# A minibinder against an IPExxxVDY family protein

The target is an IPExxxVDY family protein from Pasteurellaceae.

Target sequence: MKKFVGDINIFLNALGEKQGSNLILKAISIVATDFEVEYFECDNIQHTYFHFFKRGVDFVFSKNNDSEFLESIFFYVNKYNNEYYEYPFLEQLFLELDNKFTQNDLIVKFGKPEAYSDNWIRYSINNKYVHFEFNELKELSQITLFIK

Starting binder: KKRYLTINMKSFKELRKIMLTGSFEDFIEVLEDAFDNGDFSYDFDDDDEDDDEFYEDIYRMLEKMFKHYWTINGFDDEDN

The predicted pose of the binder on its target:
């Protein structure tokens, strides 16, 4: 797998960091200066969502015991009519893709994915993941970064 | 504004199925059952919402949260 180039690395470096860290603040500064906060708890696992609706981004923090860390970042490419606008800086996110985001384009550029299905492909870098999701027209609809 | 939702995993997955295949009325019925059983609760600090806006907001919150859950965890659950 070839290395990613672009803002993607700033967001990947923020994964796993504690809320309020300089790495997370750097990532937020690329997206916007304001966001809305929601809380969600499922089976006693607490999540904090930072919603950047006008930029098509969600940051999701997970709290395990006393530690709250950035678990995932979602970029919405074609979901602006469901509360979100499209992420406006996709070209800066992946500098080498030149707006070509089909599954084949990604495989040609980055090589064999760790896992794939008919409508998504995923790459891994250690315990961090880059997930590309496609709609029924085979257009990129979402990019998700997460840490396990 | 801050909003809180609390749910158990069973009810979360059941609501997901209804959101994919059922009507909005089916969603309300299942949601109210989960609330009555203590499997779902919420804390909204804005009280000027009418009933229609309330159910739509819950639906949208759950839709986002399920989409996030599925994207992160669905790869591990893509067994048959």
């Amino acid at each position: 797998m070839k290395k990613f180039v672009g803002d993607i690395n700033i967001f990947l470096n923020a994964l796993g960091e504690k809320q309020g860290s300089n790495l997370i603040l750097k990532a937020i500064s690329i997206v916007a200066t304001d966001f809305e906060v929601e809380y969600f708890e499922c089976d006693n696992i607490q999540h904090t969502y930072f919603h950047f609706f006008k930029r098509g981004v969600d940051f999701v923090f997970s709290k395990n015991n006393d530690s709250e860390f950035l678990e995932s970042i979602f970029f919405y490419v074609n979901k602006y009519n469901n509360e979100y606008y499209e992420y406006p800086f996709l070209e800066q996110l992946f500098l080498e893709l030149d707006n070509k985001f089909t599954q084949n384009d990604l495989i040609v550029k980055f090589g064999k994915p760790e896992a794939y299905s008919d409508n998504w492909i995923r790459y891994s870098i250690n315990n961090k993941y880059v997930h590309f999701e496609f709609n029924e027209l085979k257009e990129l609809s979402q990019i998700t970064l997460f840490i396990k | 504004k801050k909003r809180y939702l609390t749910i158990n995993m069973k009810s979360f997955k059941e609501l997901r199925k209804i959101m994919l295949t059922g009507s909005f009325e089916d969603f309300i019925e299942v949601l109210e059952d989960a609330f009555d059983n203590g499997d779902f609760s919420y804390d909204f600090d804005d009280d000027d919402e009418d009933d229609d806006e309330f159910y739509e907001d819950i639906y949208r919150m759950l839709e986002k949260m399920f989409k996030h859950y599925w994207t992160i965890n669905g790869f591990d659950d893509e067994d048959n």

Structures and outcomes alike come from computation, with no assay behind them.

## Helix 3 and strand 1

Round 1 changes the binder's methionine 61, which rests against target Glu38 from helix 3, to glutamine. Swapping it in leaves a weaker predicted binder, so the starting design remains the reference. Gln61 hydrogen-bonds to Glu38, and binder Lys64 gains a salt bridge there, but these may not repay the cost of stripping water from polar groups.

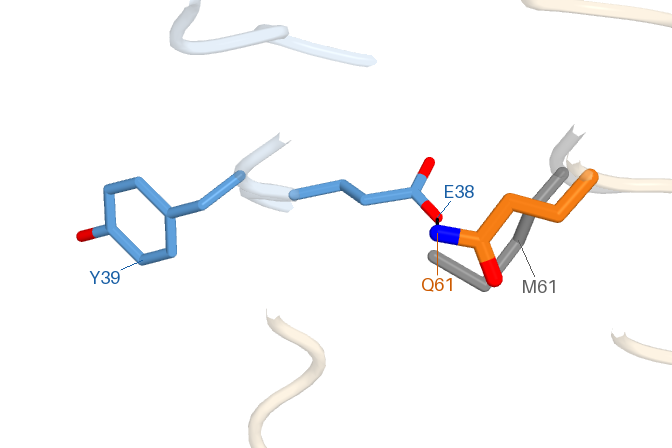
Methionine 61 to glutamine near target Glu38 and Tyr39, with the old side chain gray, the new one orange and target residues blue. In every panel, a dashed line is a polar contact in that particular model; the discussion ignores those that don't recur across predictions.

Round 2 changes leucine 5 to lysine. This strand 1 residue pairs its backbone with target Tyr39 and Glu41 and leans on Phe40. Introduce lysine and predicted binding declines sharply. No reliable complex emerges, probably because a charge sits badly against that aromatic ring.

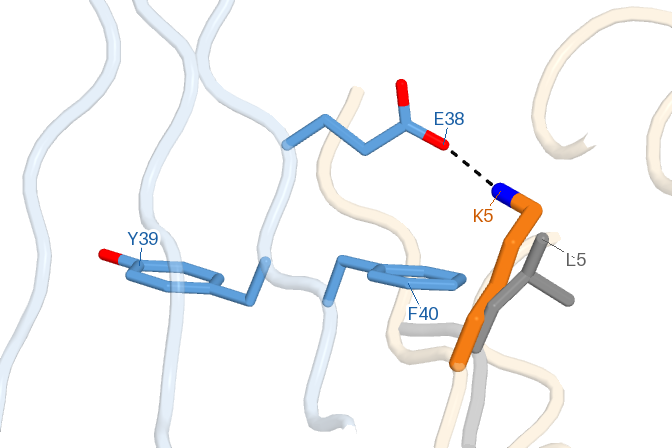
Leucine 5 to lysine, with target Glu38, Tyr39 and Phe40.

Round 3 combines tyrosine 4 to lysine, leucine 5 to valine, methionine 65 to glutamate and histidine 68 to phenylalanine. On the target, Tyr4 touches Tyr39, Leu5 pairs with the strand, Met65 meets Phe40 and Tyr49, and His68 meets Tyr49, Val60 and Phe74. The set is expected to strengthen the complex and becomes the reference. Lys4 adds a salt bridge to target Glu41, and Val5 keeps the pairing. Glu65 hydrogen-bonds to target His47 and Tyr49, while Phe68 lies among His47, Val60, Glu71 and Phe74. Both polar and hydrophobic fit may improve, but no single mutation can take the credit.

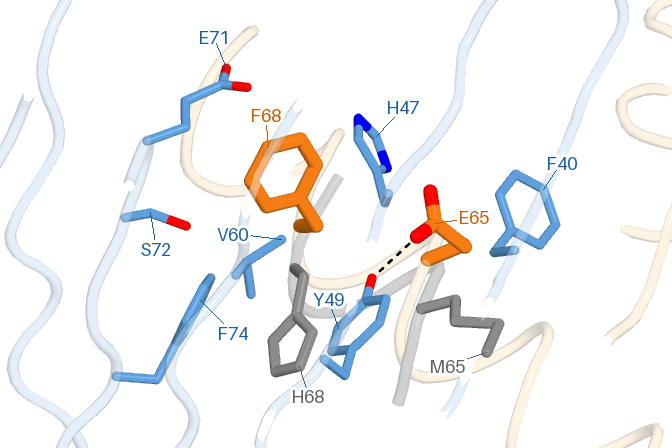
Histidine 68 to phenylalanine and methionine 65 to glutamate, with target Phe40, His47, Tyr49, Val60 and Phe74.

Round 4 changes isoleucine 7 to glutamate and asparagine 8 to serine. Ile7 covers target Phe40 and Cys42 and pairs with the backbone of Glu41 and Asp43; Asn8 only grazes Cys42 and Asp43. The pair is classed as strongly reducing predicted affinity. The binder finds no dependable placement, and I suspect the carboxylate on a hydrophobic patch, though the serine is not tested alone.

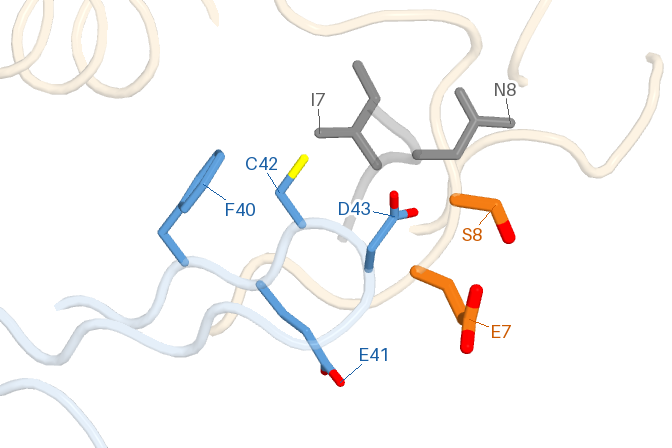
Isoleucine 7 to glutamate and asparagine 8 to serine, overlaid on the reference pose beside target Phe40 to Asp43.

## Helix 3 across the target's strands

Round 5 changes lysine 67 to arginine and phenylalanine 75 to tryptophan. Lys67 touches target Tyr80 and forms a salt bridge with Glu133, while Phe75 has no lasting partner. With both mutations, the modelled binder holds the target more firmly, and they are carried forward. Arg67 bridges to target Asp58, lies against Phe74 and Tyr76, and hydrogen-bonds to Tyr76. Its flat guanidinium may suit these rings. Trp75 makes no steady contact here, though it could contribute indirectly.

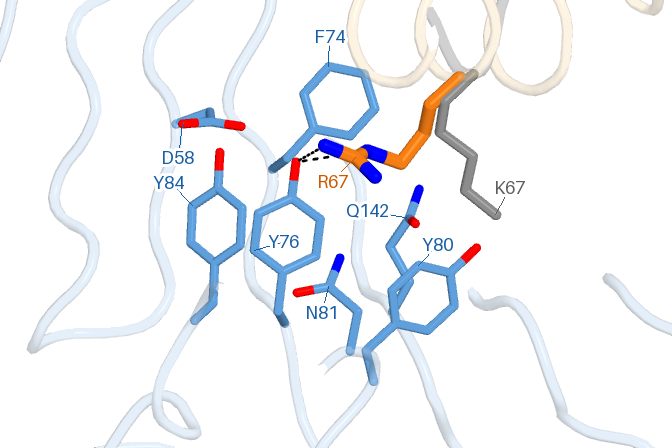
Lysine 67 to arginine, with target Asp58, Phe74, Tyr76 and Tyr80.

Round 6 changes isoleucine 7, over target Phe40 and Cys42, to valine, and arginine 67, beside target Asp58, Phe74 and Tyr76, to glutamate. Relative to the reference, this makes a poorer predicted binder. Val7 keeps the old contacts. Glu67 finds target Lys79 and Gln142 but gives up Asp58 and Tyr76 and approaches the negative Glu133, making charge reversal the likelier cause.

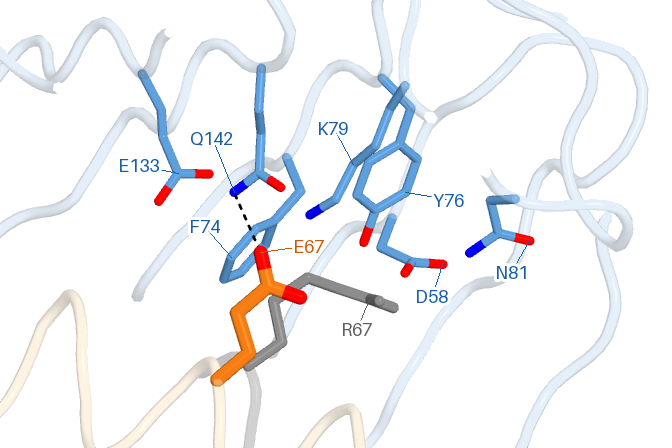
Arginine 67 to glutamate, with target Asp58, Tyr76, Lys79, Glu133 and Gln142.

Round 7 changes isoleucine 72, nestled against target Phe74 and Phe146, to glutamate. The swap leaves a far weaker predicted binder with no settled position on the target. Burying an acid against these rings is presumably too costly.

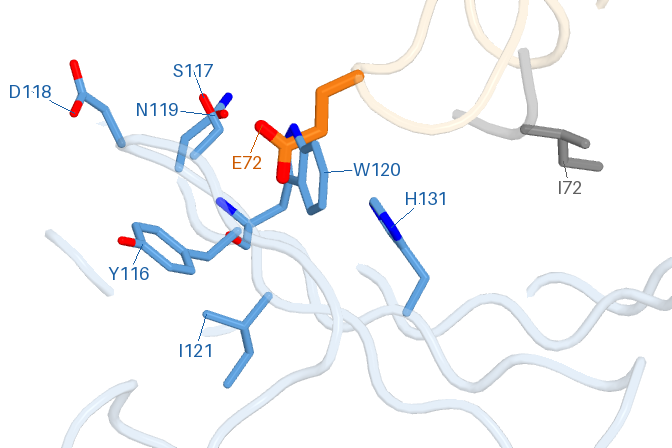
Isoleucine 72 to glutamate, overlaid on the reference pose, with target Tyr116, Trp120 and His131.

Round 8 changes methionine 61, still against target Glu38, to alanine. Introduce this and predicted binding hardly shifts; the reference stays. Ala61 scarcely reaches target Glu38 and Phe40, so methionine's contact seems dispensable. Glutamine's earlier penalty probably came from what it added.

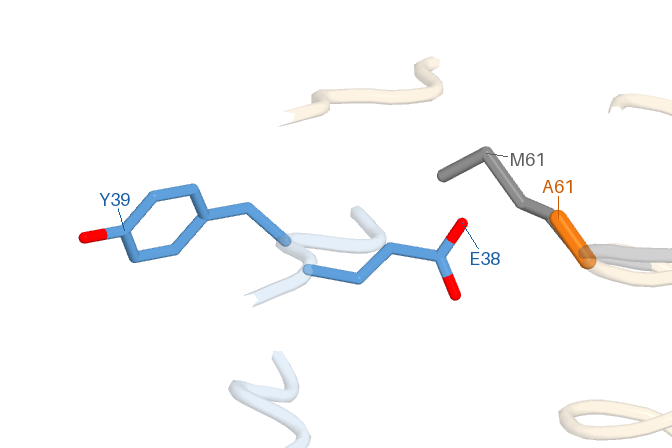
Methionine 61 to alanine, with target Glu38 and Tyr39.

## Around target Phe40 and Tyr49

Round 9 changes leucine 62, which touches target Phe40, to phenylalanine. This is expected to strengthen the complex, and it becomes the reference. Phe62 keeps the same partner, and binder Lys4 now also lies against target Glu41. A larger aromatic side chain plausibly fills the space beside Phe40 better.

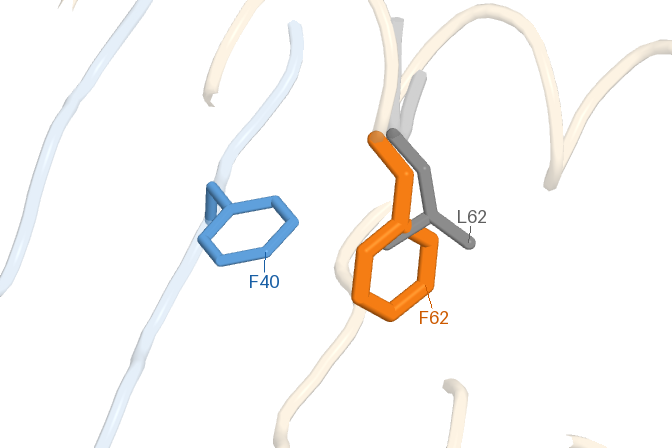
Leucine 62 to phenylalanine, beside target Phe40.

Round 10 changes isoleucine 7 to proline and phenylalanine 12 to isoleucine; both original residues cover target Phe40 and Cys42. The prediction is a large loss of affinity, with no trustworthy docking. Proline lacks the amide hydrogen used in strand pairing, and isoleucine offers less surface than phenylalanine, so either could be responsible.

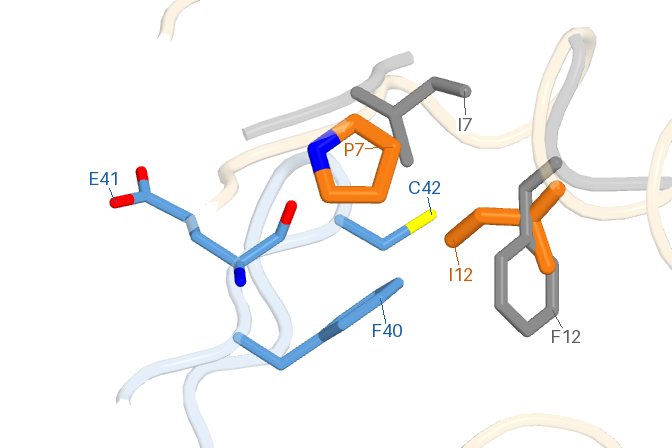
Isoleucine 7 to proline and phenylalanine 12 to isoleucine, overlaid on the reference pose beside target Phe40, Glu41 and Cys42.

Round 11 combines methionine 61 to serine, lysine 64 to aspartate, glutamate 65 to leucine and glycine 74 to lysine. Met61 touches target Glu38. Lys64 bridges to target Glu83, lies along His51, Phe53 and Tyr84, and bonds through its backbone to Tyr49. Glu65 hydrogen-bonds to target His47 and Tyr49, and Gly74 has no steady partner. With these mutations, the modelled binder holds much less firmly. Asp64 sits near target Glu38, Asp58 and Glu83, and Leu65 cannot make glutamate's hydrogen bonds. Repulsion and lost bonds probably outweigh the gains, which include Ser61 bonding to target Glu38 and Lys74 bridging to Glu71.

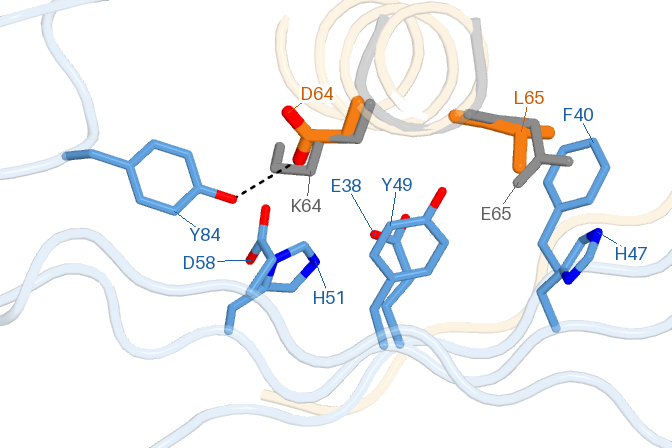
Lysine 64 to aspartate and glutamate 65 to leucine, with target Glu38, His47, Tyr49, Asp58 and Tyr84.

## Along helix 3

Round 12 changes isoleucine 72, now against target Phe146, to valine. Relative to the reference, this gives a roughly equivalent predicted binder and is not kept. Val72 reaches both target Phe74 and Phe146. Set beside the glutamate result, this suggests that nonpolar character matters more than one methyl group.

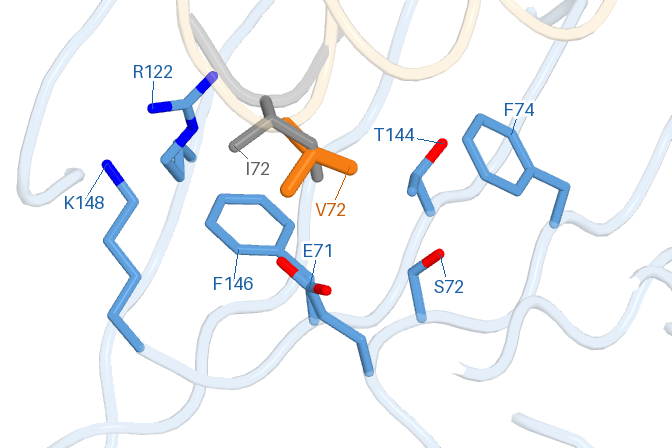
Isoleucine 72 to valine, with target Phe74, Thr144 and Phe146.

Round 13 changes tyrosine 69, which has no consistent target contact, to arginine. Swapping it in leaves a weaker predicted binder. Arg69 only brushes target Cys42, Ile45 and His47, and binder Thr71 loses its hydrogen bond to target Gln142. The contacts offer no clear explanation.

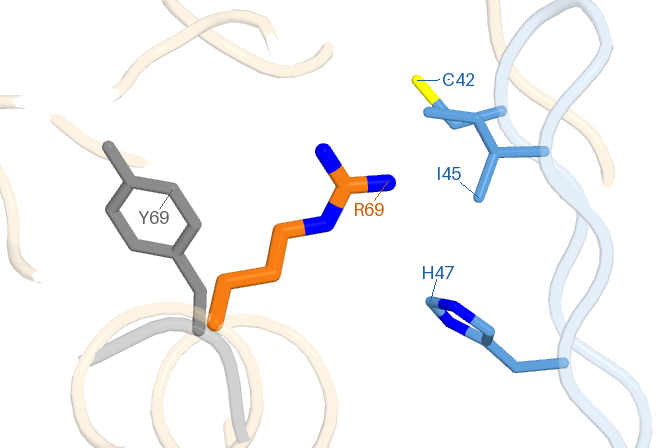
Tyrosine 69 to arginine, with target Cys42, Ile45 and His47.

Round 14 changes lysine 64, the partner of target Tyr49, His51, Phe53, Glu83 and Tyr84, to proline. Introduce it and predicted binding falls steeply, leaving no credible arrangement of the complex. Proline removes the charge and reach of lysine and probably distorts helix 3 as well.

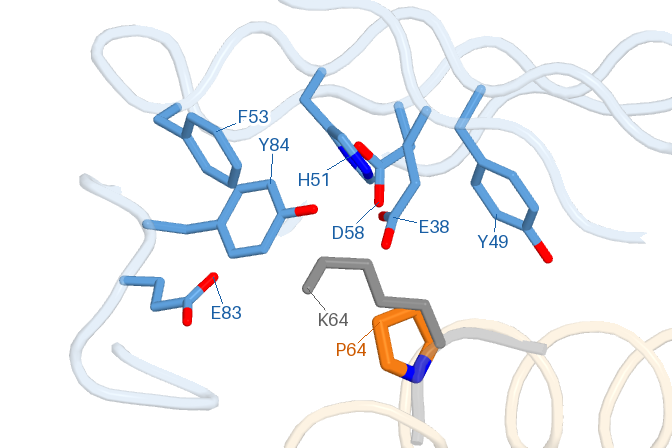
Lysine 64 to proline, with target Tyr49, His51, Phe53, Glu83 and Tyr84.

## Strand 1 and the adjoining helices

Round 15 changes threonine 6, against target Glu41, to valine. This is expected to leave the complex essentially unchanged, and threonine stays. The similarly shaped valine keeps that contact, suggesting the hydroxyl adds little.

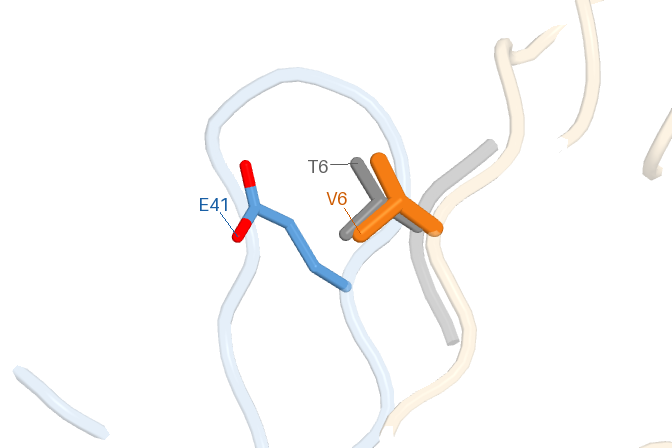
Threonine 6 to valine, beside target Glu41.

Round 16 combines lysine 2 to valine, lysine 4 to histidine, phenylalanine 12 to valine and tryptophan 75 to histidine. Both lysines touch target Tyr39, Lys4 bridges to Glu41, Phe12 covers target Phe40 and Cys42, and Trp75 now meets target Trp120. The set is classed as severely lowering predicted affinity. No convincing complex forms, perhaps because a salt bridge and large aromatic surfaces go together; the blame cannot be divided.

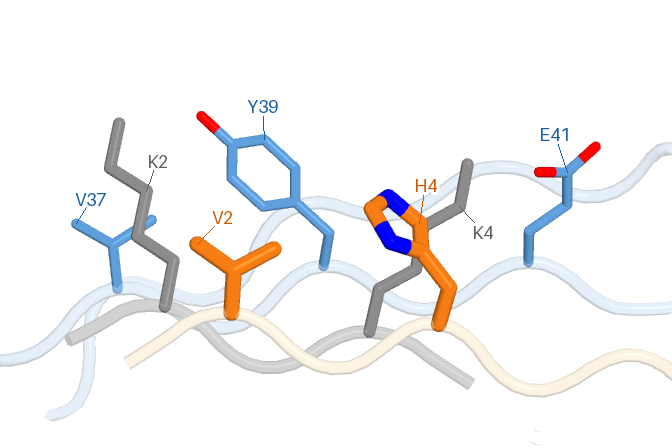
Lysine 4 to histidine and lysine 2 to valine, with target Val37, Tyr39 and Glu41.

Round 17 changes methionine 9 in helix 1 to phenylalanine. Met9 rests on target Cys42 and makes a backbone hydrogen bond with Asp43. With phenylalanine, the modelled hold is far looser. Phe9 loses both interactions and only skims Asp43, suggesting that a rigid ring cannot fit where flexible methionine does.

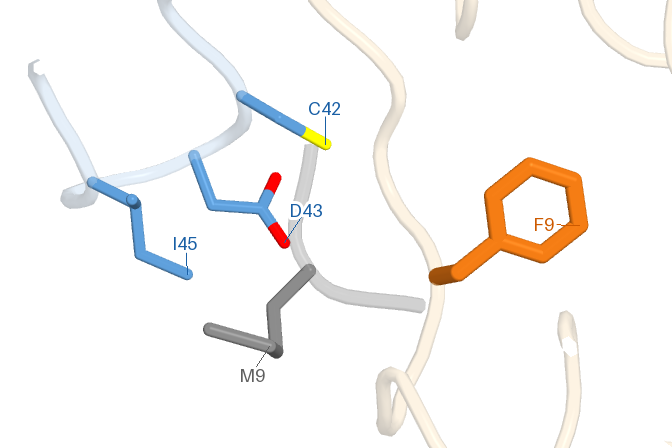
Methionine 9 to phenylalanine, with target Cys42, Asp43 and Ile45.

Round 18 combines arginine 3 to lysine, glutamate 65 to lysine, isoleucine 72 to leucine and glycine 74 to histidine. Arg3 pairs with the backbone of target Tyr39, Glu65 bonds to His47 and Tyr49, Ile72 touches Phe146, and Gly74 has no regular contact. Relative to the reference, this is a much poorer predicted binder. Lys3 and Leu72 keep their contacts, and His74 finds no steady one. Lys65 trades its hydrogen bonds for a salt bridge to target Glu38, while binder Lys4 loses its bridge to Glu41. Position 65 is the leading suspect, though it is not isolated.

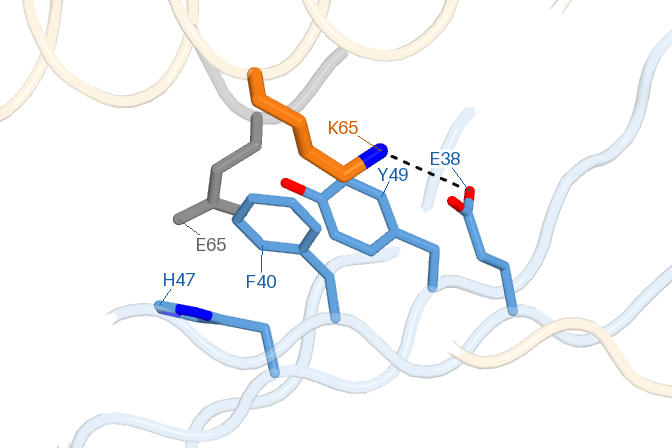
Glutamate 65 to lysine, with target Glu38, Phe40, His47 and Tyr49.

## What the target wants

The best design carries the mutations of rounds 3, 5 and 9. It is predicted to bind far better than the start, with a confidently modelled interface.

Final binder: KKRKVTINMKSFKELRKIMLTGSFEDFIEVLEDAFDNGDFSYDFDDDDEDDDEFYEDIYRMFEKEFRFYWTINGWDDEDN

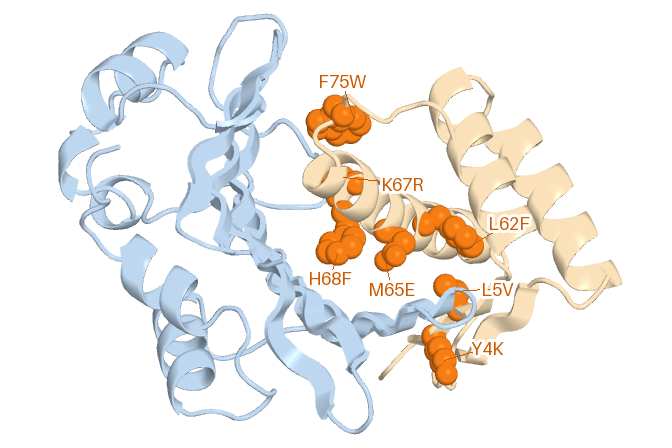
The final complex, target pale blue and binder pale orange, with side chains that differ from the start as orange spheres.

The predictions favor a binder strand, residues 3 to 7, paired with target Tyr39 to Asp43, with Lys4 reaching the target's Glu41. Around target Phe40 and Cys42 they favor hydrophobic side chains: valine or leucine at binder position 5, isoleucine at 7, methionine at 9, and phenylalanine at 12 and 62.

Along helix 3, they favor long positive side chains at 64 and 67, near the target's acids and aromatic rings. Glutamate at 65 bonds to target His47 and Tyr49, and phenylalanine at 68 lies against Val60 and Phe74, although these preferences come from combined mutations. Position 72 takes isoleucine or valine against target Phe146. Valine at 6 and alanine at 61 are tolerated.

The predictions argue against lysine at 5, phenylalanine at 9, glutamine at 61, proline at 64, arginine at 69 and glutamate at 72. Less directly, they disfavor acids at 7, 64 and 67, proline in the pairing strand, and a smaller side chain at 12.